# Designing a minibinder for a hydrogenase maturation protease

The binder covers a patch of helices, a strand and nearby loops on a hydrogenase maturation protease from the PVC group, a surface that mixes hydrophobic and acidic side chains. Every structure and binding outcome here comes from a model, and none is measured.

Target: MTSVGKVLLIGFGNPGRLDDGLGPALAEIFEEKSFPGLTIDSNYQLSVEDAASVAENDIVIFADASINGTEPFSFQKLTPKASLTFSTHSIEPDNVLGLAHELFKTKTQGYILGIRGYDFNEFGQYLSEKAKNNLKDAVIFLEQTLTTNNFKEIN

Starting binder, 68 residues: MTKYELVKADLEEAIRAYGANPNVYASPIKRRAPMLLIRWYLENVEKGKAENDKEVVAALKKMLKELS

Modelled complex:
Amino acid sequence: MTSVGKVLLIGFGNPGRLDDGLGPALAEIFEEKSFPGLTIDSNYQLSVEDAASVAENDIVIFADASINGTEPFSFQKLTPKASLTFSTHSIEPDNVLGLAHELFKTKTQGYILGIRGYDFNEFGQYLSEKAKNNLKDAVIFLEQTLTTNNFKEIN
Amino acid sequence: MTKYELVKADLEEAIRAYGANPNVYASPIKRRAPMLLIRWYLENVEKGKAENDKEVVAALKKMLKELS
């Protein structure tokens, strides 16, 4: 059995802005599934505090809506951004991962799951039908990935 | 902005949030990350790598004790 370490899933985005809720929606689905070794977090946006959570895990998966990305989703390994000047308005997954490595000397491996969305610029706590379908595909993929411990990239 | 300045700013927001409502960190899960970050920051103040802002340091030590 390959070592299935502790995994952190962070779904981020604004669930009040239609498909920008894809990240939190994924997180909510996995919260109900009770995967061993999986910790779930959900926020509107990433913060410096997330680096501390990342550092407690072997693998972190960031889930987000993708405006122009691959349908139905992409899954890519992150390269940590170390020793960077940070904007107070924009902390990205690779920045959080880089902070975790720098602050806590961890070797946490990071991935981003970008789920293709379509409707973003209105208020509403619902996903478009096409985004719901992409979410279903991403759920199936992530279930298989966690079960097999095989983190294969999807471009 | 250095990583110490960025972390200090984040922790100053945490101090304010906790002061306004201590229940923001009532859950052991929600307090875990802030406590780890506070410990890291205070260690670096002791090492001379992070600014020794006495008011912030005192607030962080109090907060860490109360959350422990």
């Amino acid at each position: 059995m390959t070592s299935v370490g502790k995994v952190l899933l962070i779904g981020f985005g604004n669930p009040g802005r239609l498909d920008d809720g894809l990240g939190p929606a994924l997180a909510e689905i996995f919260e109900e599934k009770s995967f061993p070794g999986l910790t779930i977090d959900s926020n509107y946006q990433l913060s410096v505090e997330d680096a501390a959570s990342v550092a407690e895990n072997d693998i972190v998966i960031f889930a987000d809506a993708s405006i122009n990305g691959t349908e139905p989703f992409s899954f890519q390994k992150l390269t940590p951004k170390a020793s960077l000047t940070f904007s107070t308005h924009s902390i990205e997954p690779d920045n959080v991962l880089g902070l975790a490595h720098e602050l806590f000397k961890t070797k946490t491996q990071g991935y981003i799951l970008g789920i293709r969305g379509y409707d973003f610029n209105e208020f509403g706590q619902y996903l478009s039908e096409k985004a719901k379908n992409n979410l279903k595909d991403a759920v199936i993929f992530l279930e298989q990935t966690l079960t097999t411990n095989n983190f294969k990239e999807i471009n | 902005m250095t990583k110490y300045e960025l972390v200090k700013a984040d922790l100053e927001e945490a101090i304010r949030a906790y002061g306004a409502n201590p229940n923001v960190y009532a859950s052991p899960i929600k307090r875990r990350a802030p406590m780890l970050l506070i410990r890291w920051y205070l260690e670096n103040v002791e090492k001379g790598k992070a600014e020794n802002d006495k008011e912030v340091v005192a607030a962080l030590k109090k907060m860490l004790k109360e959350l422990s």

Each step mutates the working design, the best binder so far, and is compared with it. Residues are the binder's unless marked as the target's.

## Step 1: p.Leu6Glu/p.Leu36Tyr

What do these mutations do to affinity?

Result: They lower predicted affinity, and the binder cannot be placed reliably. Leu6, in helix 1, normally rests against target Val48, Phe86 and Leu99, a hydrophobic patch that probably disfavors charge. Tyrosine may also crowd Leu36's site in helix 3, beside target Ala52, Glu56 and Phe104.

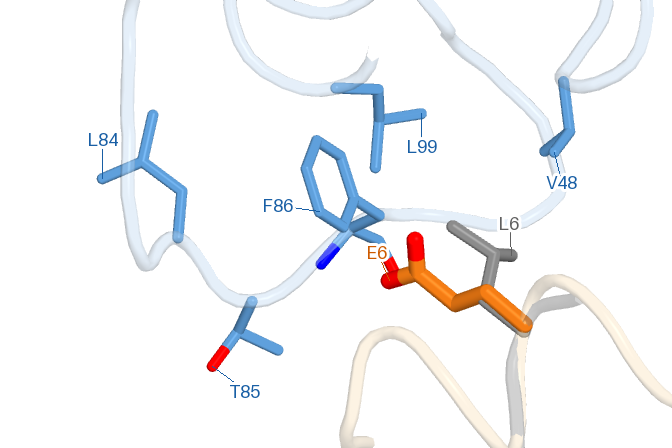
p.Leu6Glu overlaid on the earlier pose near target Val48, Phe86 and Leu99, with the old side chain gray, the new orange and the target's residues blue. Here and below, any dashes link polar atoms that lie close in one sampled model; a bond that most other predictions lack is treated as absent in the text.

## Step 2: p.Ala14Glu/p.Ala33Val/p.Leu37Phe

Does this trio make the binder stick better?

Result: No, modelled binding is worse, with an uncertain pose. Both alanines graze target Glu49, and Leu37 lies against target Val48 and Glu49. Charge repulsion or added bulk could be responsible.

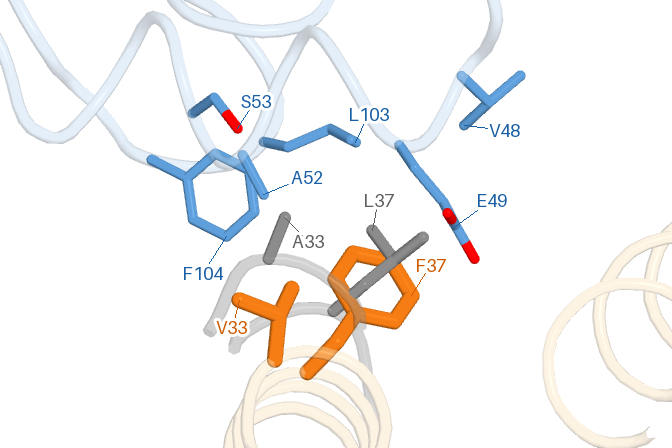
p.Leu37Phe and p.Ala33Val overlaid on the earlier pose near target Val48, Glu49 and Ala52.

## Step 3: p.Lys3Asp/p.Tyr25Leu

Does this pair compromise recognition of the target?

Result: Yes, predicted recognition suffers, and no dependable pose emerges. Aspartate may be too short to replace Lys3 against target Leu103, while leucine lacks the hydroxyl of helix 2's Tyr25, near target Glu49.

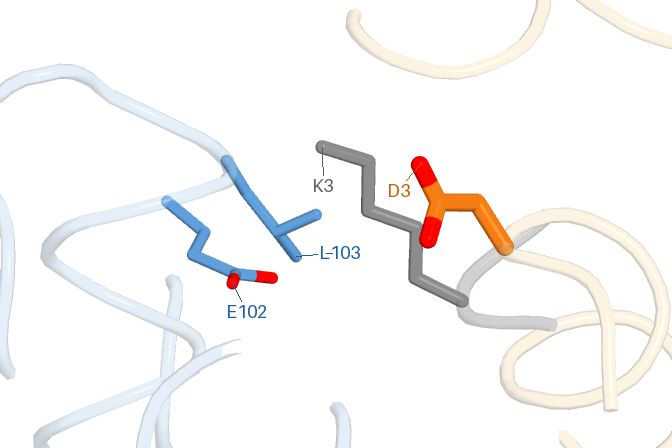
p.Lys3Asp overlaid on the earlier pose near target Glu102 and Leu103.

## Step 4: p.Leu36Lys/p.Tyr41Phe

Are these mutations likely to hurt the interaction?

Result: No, they are predicted to help greatly, and both enter the working design. Lys36 keeps leucine's packing against target Ala52, Glu56 and Phe104 and adds a salt bridge to that glutamate. Position 41 has no lasting target contact either way. The bridge is a plausible contributor, but this step cannot separate the mutations.

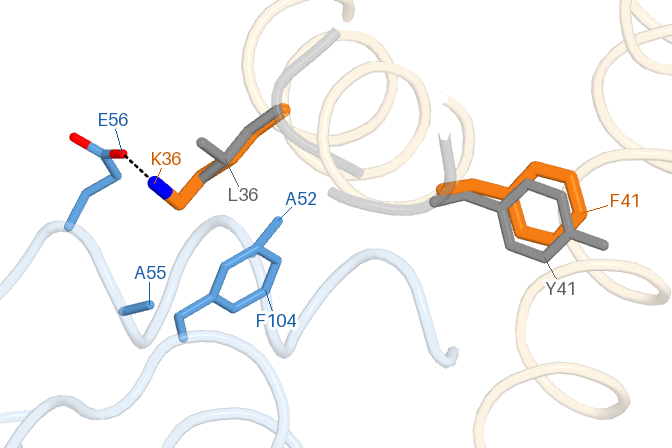
p.Leu36Lys and p.Tyr41Phe with target Ala52, Glu56 and Phe104.

## Step 5: p.Ser27Arg

Does this mutation make a better binder?

Result: Yes, in the model, and it is kept. Serine in this loop makes no steady contact, whereas arginine just reaches target Glu31. Lys30 also gains a hydrogen bond to the backbone of target Ser42, so the benefit may be partly indirect.

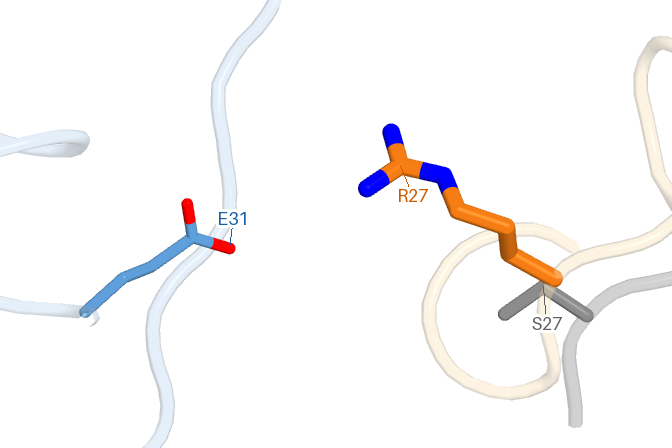
p.Ser27Arg with target Glu31.

## Step 6: p.Lys30Asn/p.Arg32Asn

How does this pair affect affinity?

Result: Computed affinity falls sharply. Lys30 loses its salt bridge to target Asp41 and hydrogen bonds to target Ser42 and Asn43, while Arg32 loses its bridge to target Glu56. Short, neutral asparagines replace none of these.

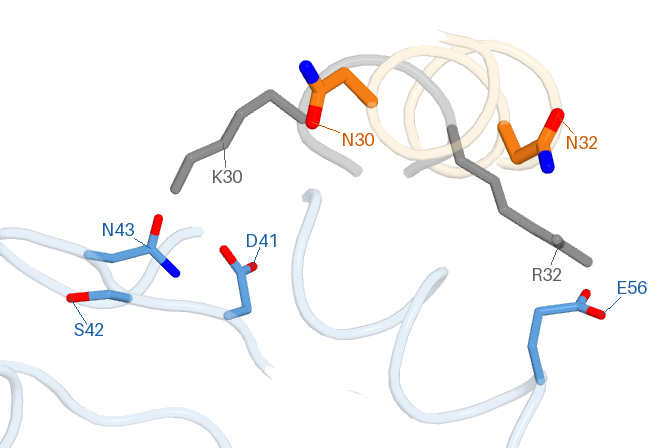
p.Lys30Asn and p.Arg32Asn with target Asp41, Ser42, Asn43 and Glu56.

## Step 7: p.Leu6Asp/p.Leu37Glu

Do these mutations help the binder stick?

Result: No, predicted binding is far worse, and the placement is unreliable. Both leucines contact target Val48. Acids there probably pay for shedding water, and Glu37 may repel target Glu49.

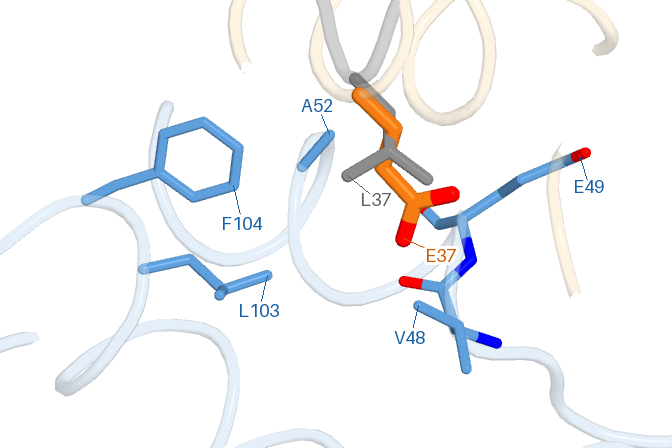
p.Leu37Glu overlaid on the earlier pose near target Val48 and Glu49.

## Step 8: p.Arg32Gln/p.Lys36Leu

Is recognition compromised by this pair?

Result: Yes, modelled recognition is badly compromised. Gln32 loses contact, and Leu36 retains packing on target Ala52 and Glu56 but not Phe104. Both salt bridges to target Glu56 disappear, a likely cause.

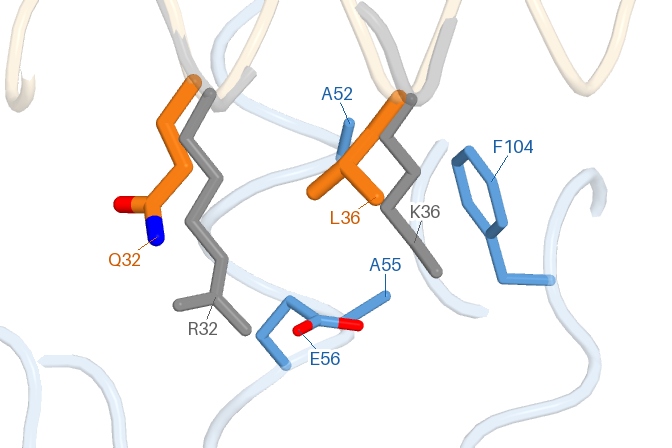
p.Lys36Leu and p.Arg32Gln with target Ala52, Glu56 and Phe104.

## Step 9: p.Met1Trp/p.Lys36Glu/p.Leu37Phe

Is this combination likely to harm the interaction?

Result: Yes, the predicted harm is large, and the pose becomes uncertain. Glu36 would put an acid where lysine pairs with target Glu56. Phe37 adds bulk near target Val48, and Trp1 replaces a methionine that only brushes target Leu84. Any could contribute.

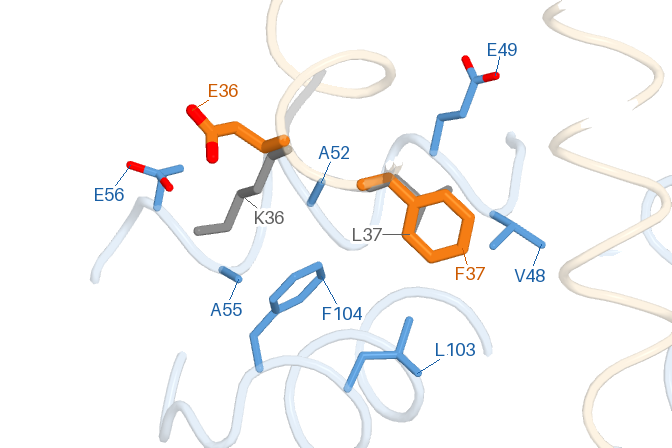
p.Leu37Phe and p.Lys36Glu overlaid on the earlier pose near target Val48, Glu49 and Glu56.

## Step 10: p.Val7Ile

Is the binder better with this mutation?

Result: No, it is predicted to be much worse. Isoleucine touches target Leu103 as valine does, but Lys3 loses its contact there. The extra carbon may disturb helix 1's fit, though the contacts hardly explain so large a drop.

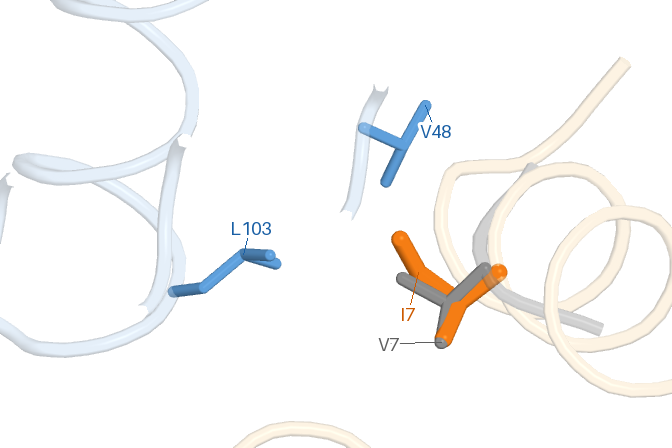
p.Val7Ile with target Val48 and Leu103.

## Step 11: p.Ala9Glu/p.Asp10Ser

What happens to affinity with this pair?

Result: Predicted affinity rises, and both mutations carry forward. Ser10 keeps aspartate's contact with target Val48 while removing a negative charge beside target Glu49, which Tyr25 now packs against. Unlike alanine, Glu9 grazes target Thr88. Reduced repulsion is a reasonable inference, though neither mutation is tested alone.

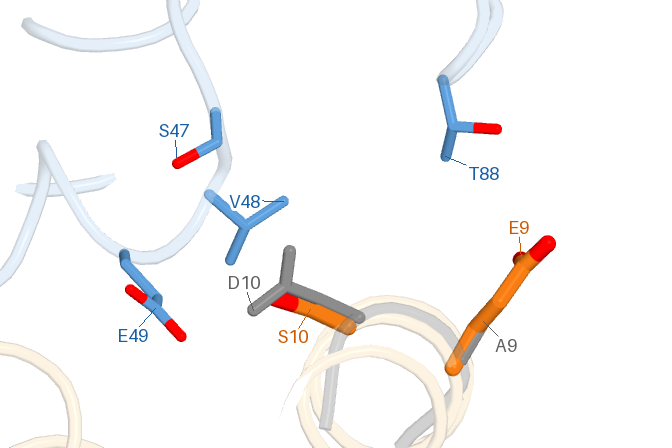
p.Asp10Ser and p.Ala9Glu with target Val48, Glu49 and Thr88.

## Step 12: p.Lys30Tyr/p.Trp40Leu

Does the binder stick better with these mutations?

Result: No, computed binding is much weaker. Tyr30 gives up lysine's bonds to target Asp41 and Ser42. Leu40 still meets target Leu103 and Phe104 but cannot donate tryptophan's hydrogen bond to that leucine's backbone. Leu6 and Tyr25 lose contacts too.

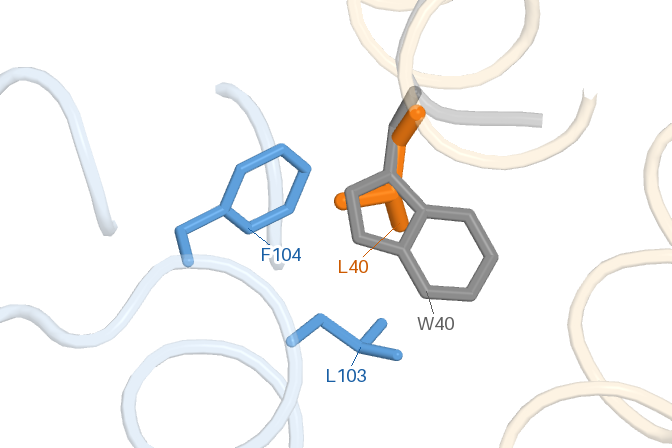
p.Trp40Leu with target Leu103 and Phe104.

## Step 13: p.Ala14Val

Does this mutation impair recognition?

Result: Yes, predicted recognition declines. Like alanine, valine only skims target Glu49. Ser10 gains a hydrogen bond to that glutamate, but Tyr25 and Pro34 lose their hold on it, suggesting that bulk here disturbs the neighbors.

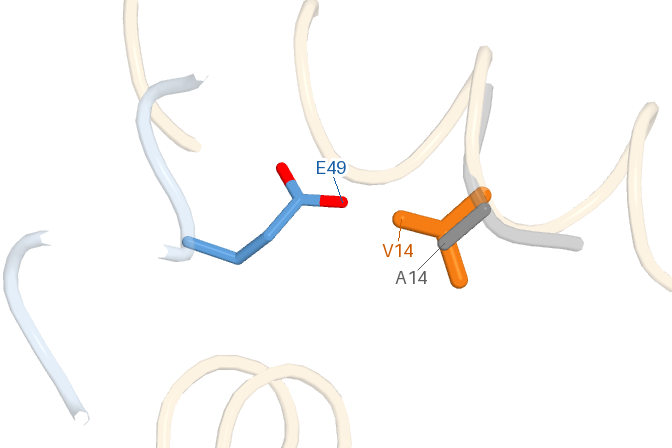
p.Ala14Val with target Glu49.

## Step 14: p.Tyr25Leu/p.Arg27Gln

Would this pair hurt the interaction?

Result: Yes, the model expects it to. Leu25 loses tyrosine's hydrogen bond and packing with target Glu49, and Gln27 no longer reaches target Glu31. Lys30's bonds to target Asp41 and Ser42 also go, so the effect appears to spread.

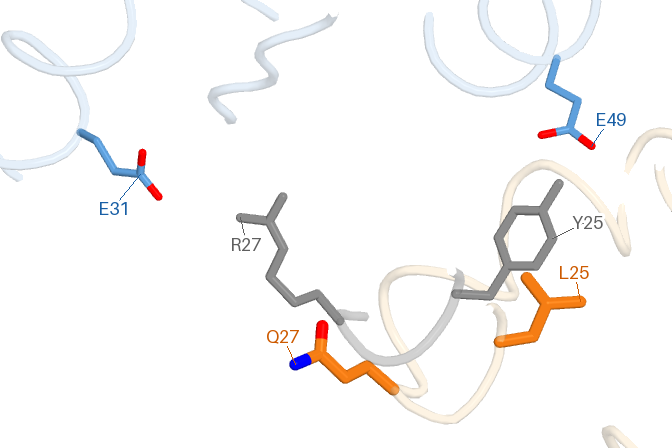
p.Tyr25Leu and p.Arg27Gln with target Glu31 and Glu49.

## Step 15: p.Lys8Tyr/p.Ile29Val/p.Pro34Val

Do these mutations make a better binder?

Result: Yes, by prediction, and all three join the working design. Position 8 stays clear of the target, Val29 still meets target Thr39 and Asp41, and Val34 still meets target Glu49. Arg27 gains salt bridges to target Glu31 and Asp41, while Leu6 loses target Val48 and Leu99. Replacing proline may stabilize helix 3, but no single mutation can be credited.

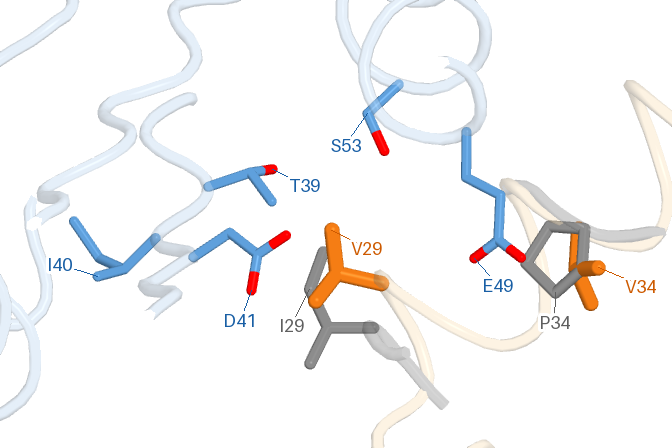
p.Ile29Val and p.Pro34Val with target Thr39, Asp41 and Glu49.

## Step 16: p.Lys3Arg/p.Lys36Ser

What does this pair do to affinity?

Result: Predicted affinity is about unchanged, so the working design stands. Arg3 keeps contact with target Leu103 without lysine's closeness to target Lys105. Ser36 loses most packing and the bridge to target Glu56, but Arg32 picks up that bridge, perhaps compensating.

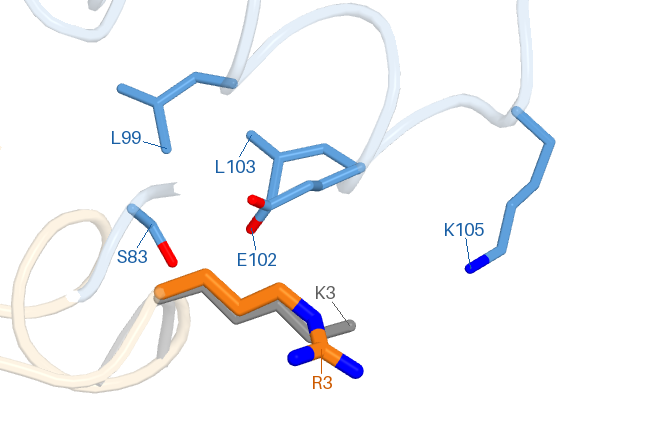
p.Lys3Arg with target Leu103 and Lys105.

## Step 17: p.Glu9Ala/p.Lys47Leu/p.Ser68Gln

Does this trio improve the binder's grip?

Result: No, modelled binding stays roughly level, and nothing is kept. Ala9 loses glutamate's contact with target Thr88, while positions 47 and 68 remain off the interface. This hints that Ser10 matters more than Glu9 in step 11.

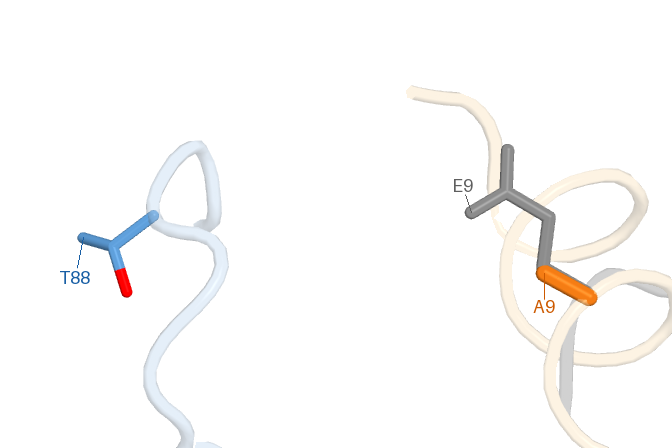
p.Glu9Ala with target Thr88.

## Step 18: p.Lys36Leu

Does this mutation compromise recognition?

Result: No, predicted recognition is essentially unaffected, and Lys36 stays. Leucine loses target Phe104 and the bridge to target Glu56, but Arg32 takes over the bridge, which Gln32 cannot do in step 8. One positive partner seems sufficient here, so Lys36's share of step 4's gain remains uncertain.

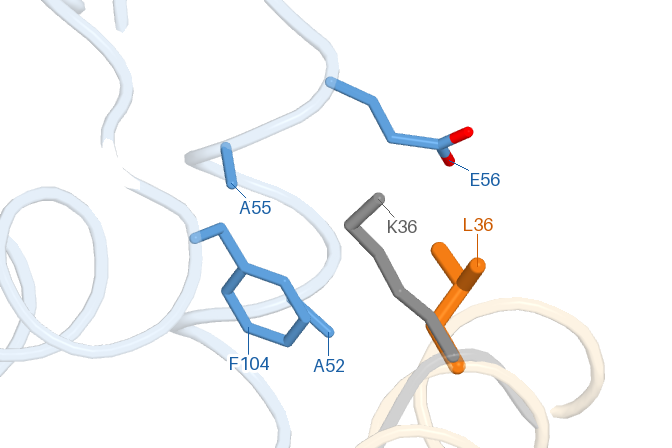
p.Lys36Leu with target Ala52, Glu56 and Phe104.

## Step 19: p.Arg27Asn

Is this mutation likely to weaken the interaction?

Result: No, the computed interaction stays about the same, and Arg27 remains. Asparagine loses the bridges to target Glu31 and Asp41 and a hydrogen bond to target Ile40's backbone. New bonds from Met1 to target Phe86 and Arg32 to target Glu56 may offset this.

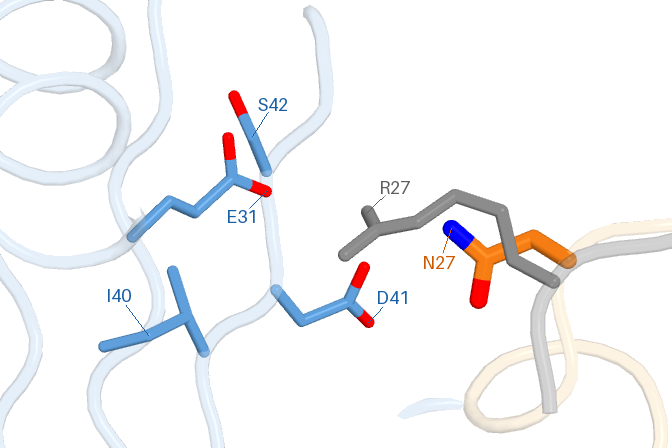
p.Arg27Asn with target Glu31, Ile40 and Asp41.

## What this target wants

The best design comes from step 15. It has a confidently modelled interface and is predicted to bind far better than the start.

Final binder: MTKYELVYESLEEAIRAYGANPNVYARPVKRRAVMKLIRWFLENVEKGKAENDKEVVAALKKMLKELS

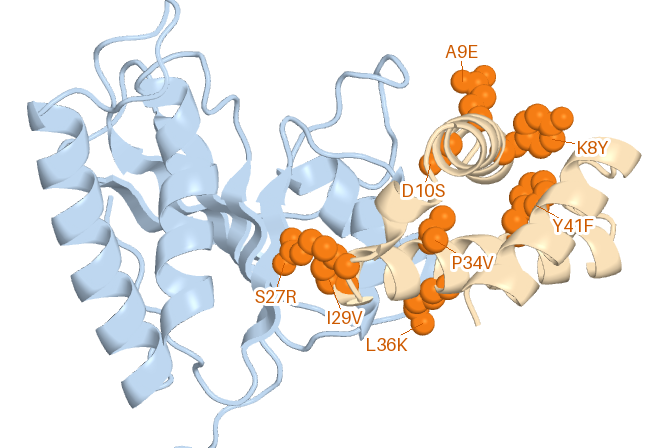
The final complex, with the target pale blue, the binder pale orange and side chains that differ from the start as orange spheres.

The predictions favor hydrophobic contacts from Leu6 to target Phe86, Val7 to target Leu103, Leu37 to target Val48, and Trp40 to target Leu103 and Phe104, with tryptophan adding a backbone hydrogen bond. Valines at 29 and 34 suit the neighboring surface.

For the target's acids, they favor Lys30 at Asp41, a long positive side chain at binder position 32 or 36 for Glu56, and Tyr25 with a neutral residue at binder position 10 beside Glu49. Arg27 helps when introduced but proves replaceable later.

They disfavor extra bulk at 7 and 14. From combined mutations only, they also argue against acids at 3, 6, 36 and 37, phenylalanine at 37, and leaving target Glu56 without a positive partner.